Engineer: The target is a bacterial HepT-like domain-containing protein. Its site is mostly helical, with nonpolar side chains among acidic ones, and our starting design is an 86-residue minibinder.

Target: MNICQQIEKRINVECLLIDKVVDRALLAWAEAGKYPEVQSLYLDSVALNLHGFYTGIERLFELIARHIDESVPSDKNWHRSLLKQMTEKYKKL

Starting design: DSDDDIVKALIRIMKRFVPLMKAISDNPFPPSYAFLLGKLKKGREKLKAFRSAISGSTSESDSEEIDEIEERIDRLEKDLEEAAKQ

Here is the predicted structure of the unmutated complex.
């Protein structure tokens, strides 16, 4: 499997994981509407899966940055550094 | 092509975000509403950062599709913000 096929496969895996957290959030939201006595439990599940949604996007950023820059920022502002690297270096990938 | 796969990933994720916002907008539950809106805004911020990072690789047709989805997201967020003031 060449490098381009490895990146495509890894992107697809991360997207499938994001799909799962979206599916769970949608299900939990629907169940919250049906069961008001335990609604707070379902809303906590929605919040947890929304958190999973945006962390999944961060993992995609990290995946992309590693394959272009071959480094992961070591400072505590790695999210900002990663976005900056993607902005400056992702012209052709 | 890896650029195309990345742009397709953004579009796929944005298309999944719309039904999340719509489901919450259609059946709001006031006690948790402000908290969930905060989580949705964080998700939207990450999608905007993703789009910005890959803007140089995005075709005109994909950019138009992303614009349409972003308009839907923007309208849903405004609806949710108005509901949260209640």

Analyst: Every structure and outcome here comes from computation, and none is measured. Each trial is compared with the working design, the best one up to that point.

Engineer: We begin with F17→K in the binder's first helix, where the phenylalanine rests against target F53. What happens?

Analyst: Computed binding goes down sharply, and the binder has no reliable predicted placement. Trading an aromatic contact for a charge in nonpolar surroundings is probably costly.

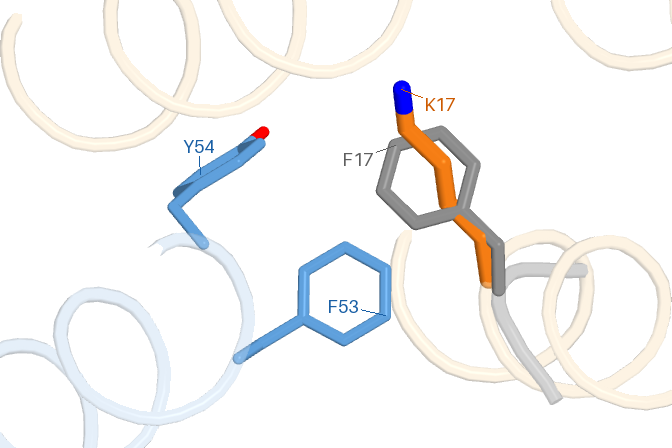
F17→K beside target F53 and Y54, with the old side chain gray, the new one orange and target residues blue. Dashes in these pictures mark polar contacts in a single prediction; the text counts only contacts that most of the models share.

Engineer: N27→L changes a binder loop residue that only grazes target W29.

Analyst: Computed binding falls a long way, again with no trustworthy pose. So light a contact does not explain that, though asparagine may support the loop's shape.

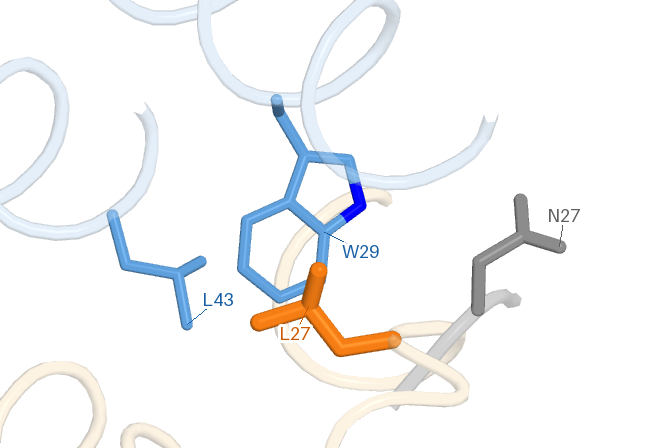
N27→L overlaid on the earlier pose, near target W29 and L43.

Engineer: What about L36→F in the second helix? The leucine touches target W29, V46 and A47.

Analyst: Computed binding goes up, and F36 enters the working design. The ring keeps those partners and adds target L43 and L50, apparently filling the hydrophobic patch better. Elsewhere, binder S2 and K39 gain hydrogen bonds to target H67 and Y54 respectively, while binder L40 leaves target L50.

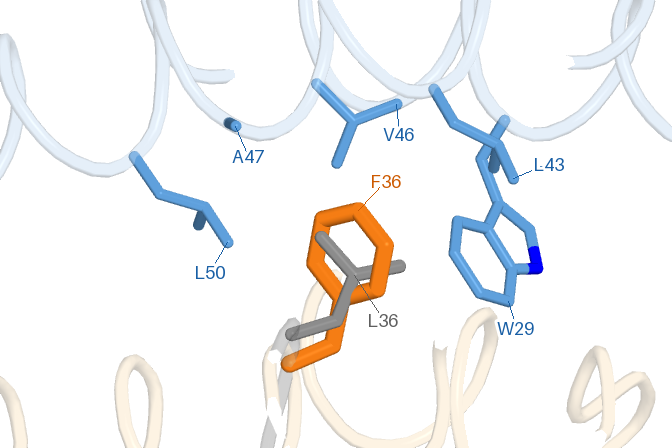
L36→F among target W29, L43, V46, A47 and L50.

Engineer: R12→L replaces a first-helix arginine that hydrogen-bonds to target N12, touches C15 and forms a salt bridge with D19.

Analyst: That takes computed binding down. Leucine retains only target C15, so the missing polar interactions are the likely cost.

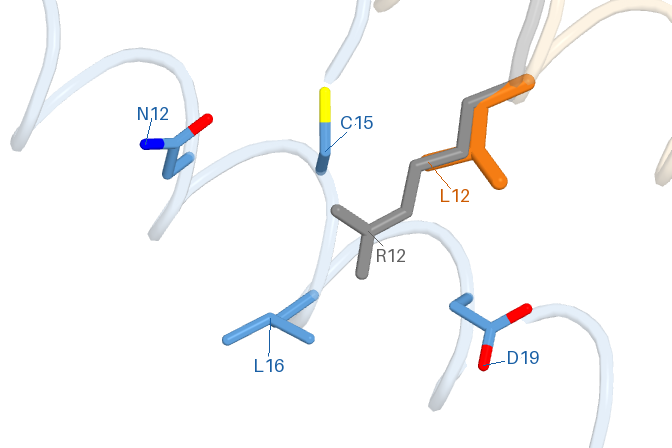
R12→L with target N12, C15, L16 and D19.

Engineer: In the second helix, K46 lies against target Y54, I57 and Y90 and pairs with the charge of E58. How does K46→Y fare?

Analyst: Computed binding drops steeply. Tyrosine keeps those neighbours, hydrogen-bonds to target E58 and reaches F61, but the binder shifts, and its S2 and D5 lose contact with target H67 and E8. The large ring may fit only by displacing the rest of the interface.

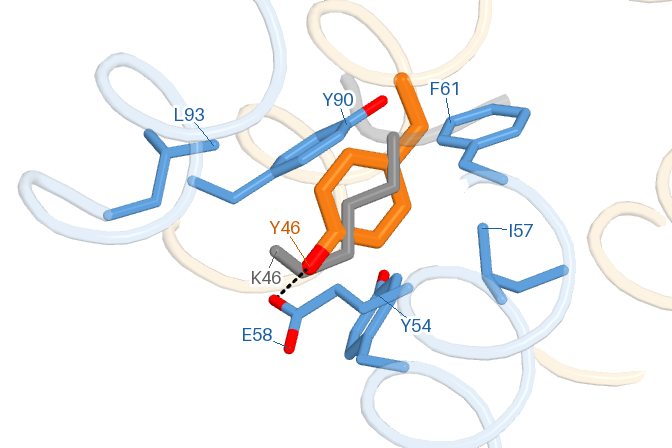
K46→Y with target Y54, I57, E58, F61, Y90 and L93.

Engineer: R16→K alters a first-helix arginine that covers target V22 and makes salt bridges with D19 and D23.

Analyst: Computed binding goes down. Lysine touches target D19 and V22 but forms neither bridge. Its charge is the same, so arginine's reach and broad, forked tip probably matter.

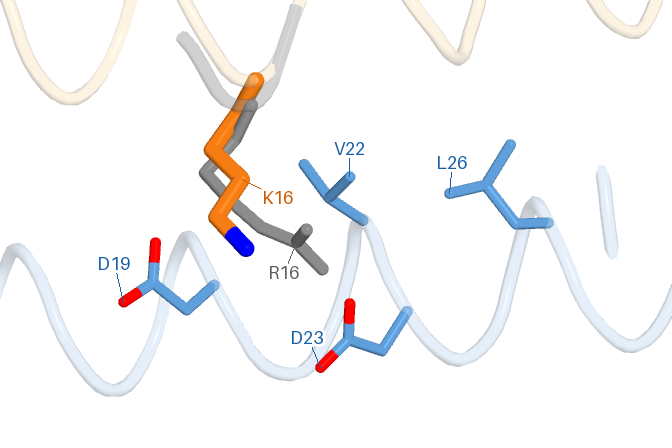
R16→K facing target D19, V22, D23 and L26.

Engineer: And R16→Y, replacing that same bridging arginine?

Analyst: There is a large fall in computed binding, and no dependable pose. A bulky neutral ring presumably cannot stand in for a cation between two acids.

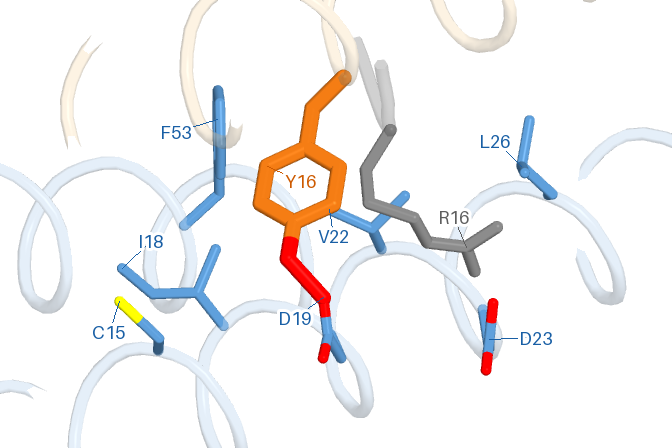
R16→Y with target C15, I18, D19, V22, D23, L26 and F53.

Engineer: P19→Y is also in the first helix, where the proline just brushes target L26.

Analyst: Computed binding ends up far lower. Tyrosine does settle against target L26, but binder R12 loses target N12 and C15, and binder D5 stops packing against target E8. Proline may shape the helix in a way that positions those earlier residues.

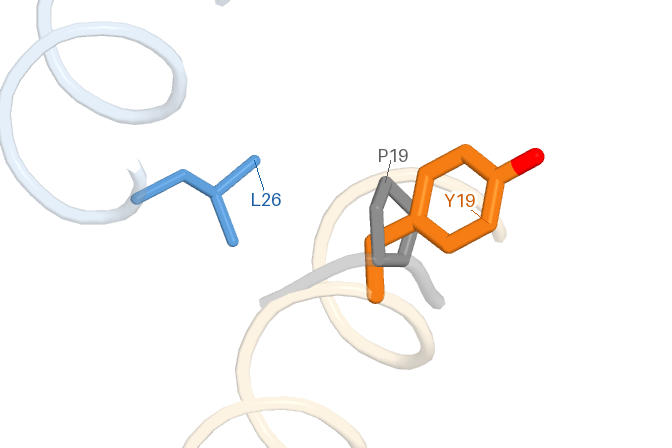
P19→Y next to target L26.

Engineer: Near the start of that helix, I6 contacts target I64. What does I6→L do?

Analyst: It raises computed binding and is carried forward. Leucine spans target I11 and I64, suggesting that branching farther from the backbone suits this spot. Binder L47 also gains target F53, while binder I13 loses target I57.

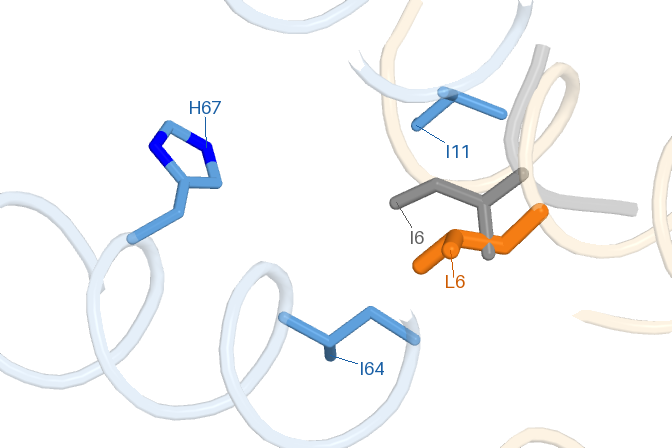
I6→L with target I11, I64 and H67.

Engineer: I24→T/A49→V changes both helices. Binder I24 leans on target W29, and binder A49 on target Y90.

Analyst: Together they send computed binding far down, leaving the pose uncertain. Threonine may be too small and polar, or valine may crowd its helix position, but the trial cannot separate the two.

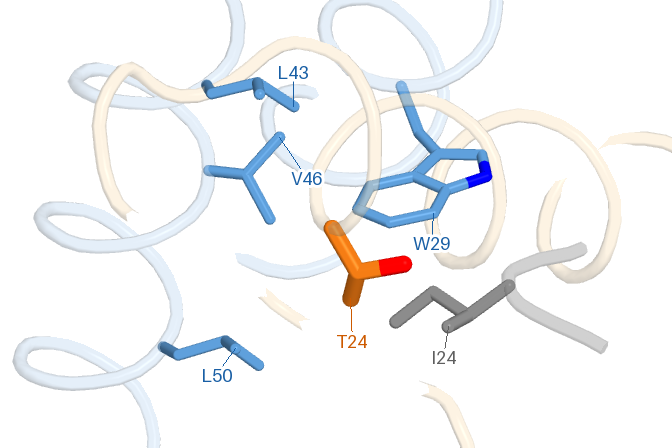
I24→T overlaid on the earlier pose, with target W29, L43, V46 and L50.

Engineer: K46→H returns to the lysine that sits by target Y54, I57 and Y90 and bridges to E58.

Analyst: Computed binding rises, so the working design takes H46. Histidine nestles against target Y54, I57 and E58, with a hydrogen bond to E58 replacing the salt bridge. Tyrosine makes such a bond too, so histidine's compactness is the likelier advantage.

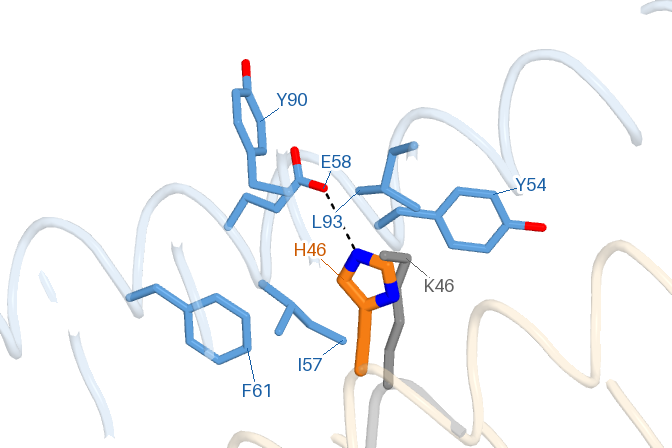
K46→H with target Y54, I57, E58, F61, Y90 and L93.

Engineer: What of A53→P/I54→M, farther along the second helix? The alanine meets target L82, and the isoleucine skims target W78.

Analyst: Computed binding goes down heavily, and no convincing pose emerges. Proline could disrupt the helix by removing a backbone hydrogen bond, although methionine may share the blame.

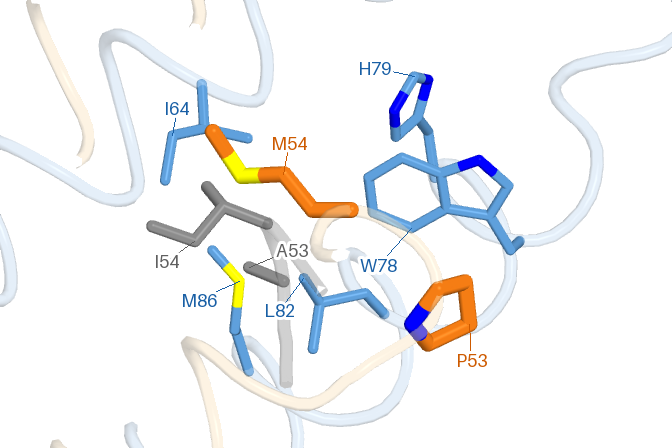
A53→P/I54→M overlaid on the earlier pose, with target I64, W78, H79, L82 and M86.

Engineer: Now I24→W alone, at the isoleucine beside target W29.

Analyst: A steep decline in computed binding follows. Tryptophan still touches target W29, so the contacts offer no explanation. Its rigid bulk may be hard to accommodate.

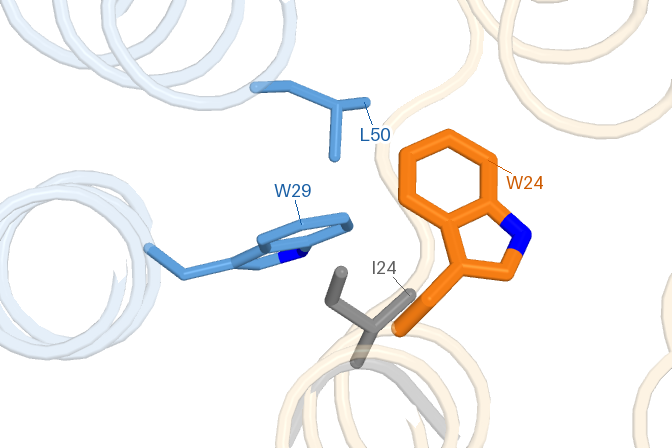
I24→W near target W29 and L50.

Engineer: S2→V/I24→M changes that same isoleucine, plus a serine lightly touching target C4, I7, E8 and I11.

Analyst: Computed binding goes up, and both mutations stay. Valine sits against target C4, I7, E8 and H67, with a backbone hydrogen bond to E8, while methionine keeps target W29 and reaches L50. Binder D1, D5 and I54 also gain contacts with target E8, I11 and I64 respectively. Better packing at either mutated position could be responsible.

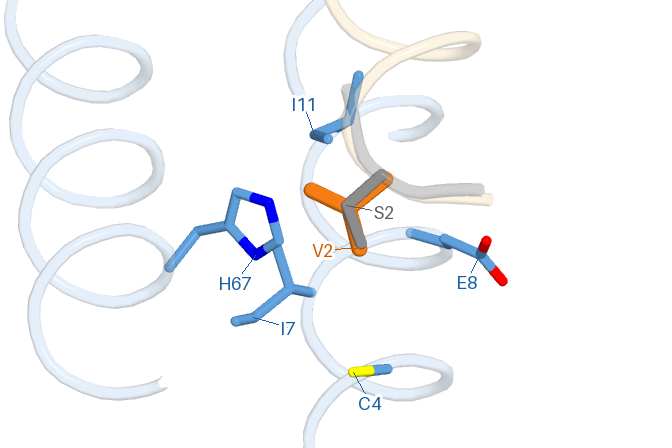
S2→V with target C4, I7, E8, I11 and H67.

Engineer: The binder's loop residue N27 now has a backbone hydrogen bond to target W29. What about N27→Q?

Analyst: Computed binding goes down a great deal. That bond survives, but binder D1 and V2 lose theirs to target E8, and binder D5 leaves target I11. Despite new contacts for binder I13 and F17, the longer side chain may alter the loop enough to unseat the helix's far end.

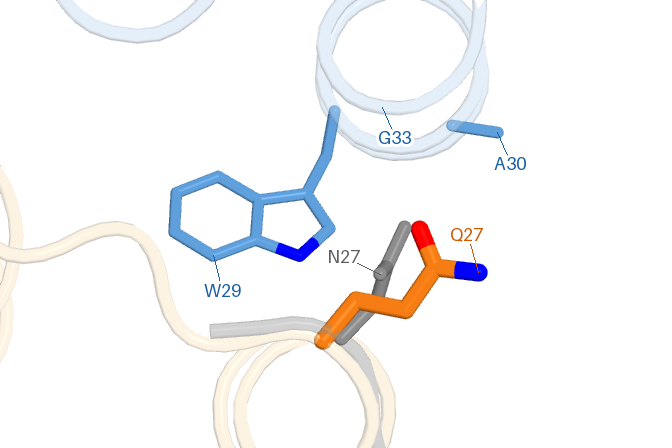
N27→Q beside target W29, A30 and G33.

Engineer: And D1→S/D5→A? Binder D1 has a backbone hydrogen bond to target E8, while binder D5 touches target I11 and lies near E8's like charge.

Analyst: Computed binding holds about level, and the working design is unchanged. Serine keeps the backbone bond and alanine keeps target I11. Removing the apparent repulsion brings no net gain in this pair, perhaps because water already screens it.

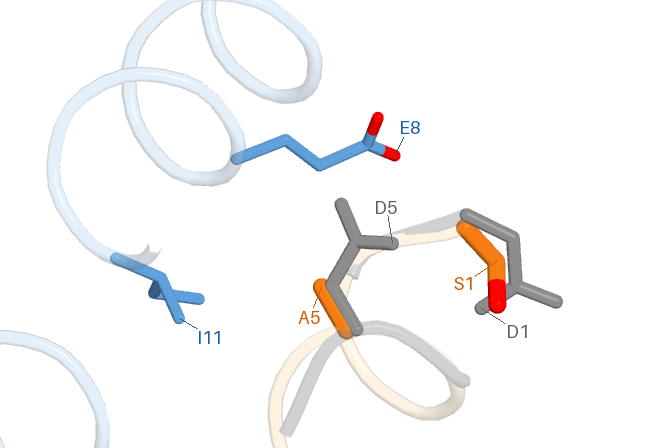
D1→S/D5→A with target E8 and I11.

Engineer: Which design comes out best overall?

Analyst: The one carrying S2→V/I6→L/I24→M/L36→F/K46→H. Its computed binding is far above the start's, and its interface is confidently predicted.

Final design: DVDDDLVKALIRIMKRFVPLMKAMSDNPFPPSYAFFLGKLKKGREHLKAFRSAISGSTSESDSEEIDEIEERIDRLEKDLEEAAKQ

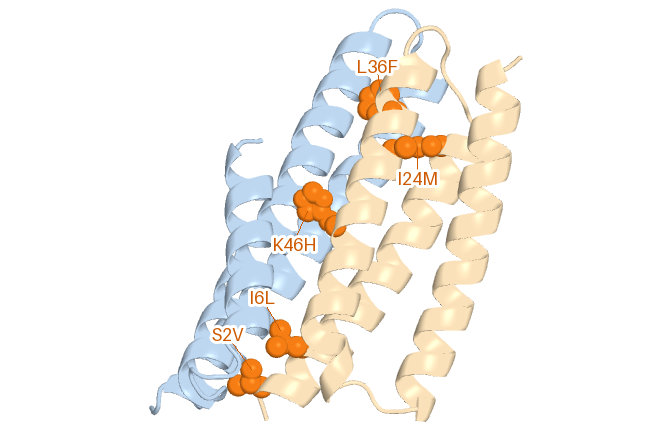
The final complex, with the target pale blue, the binder pale orange and side chains that differ from the start as orange spheres.

Engineer: So what does this target want from a binder?

Analyst: The predictions favor a long, closely fitted hydrophobic face. That means phenylalanine at binder position 17 against target F53, another at 36 in the patch around target W29 and L50, and leucine at 6 between target I11 and I64. Valine at binder position 2 and flexible methionine at 24 are supported as a pair. Binder F29 and F50 also pack broadly, though no trial tests them.

For the target's acids, the predictions prefer arginines at binder positions 12 and 16, facing target D19 and D23, and a compact hydrogen-bonding histidine at 46 beside target E58. They also favor keeping binder P19 and N27, possibly for backbone shape.

They argue against a positive charge at binder position 17, replacing either arginine, tyrosine at 19 or 46 and tryptophan at 24. Threonine at 24 and proline at 53 are suspect, though each appears only in a pair. An added local contact is not enough for predicted binding to rise, so a new side chain should also leave the rest of the interface well seated.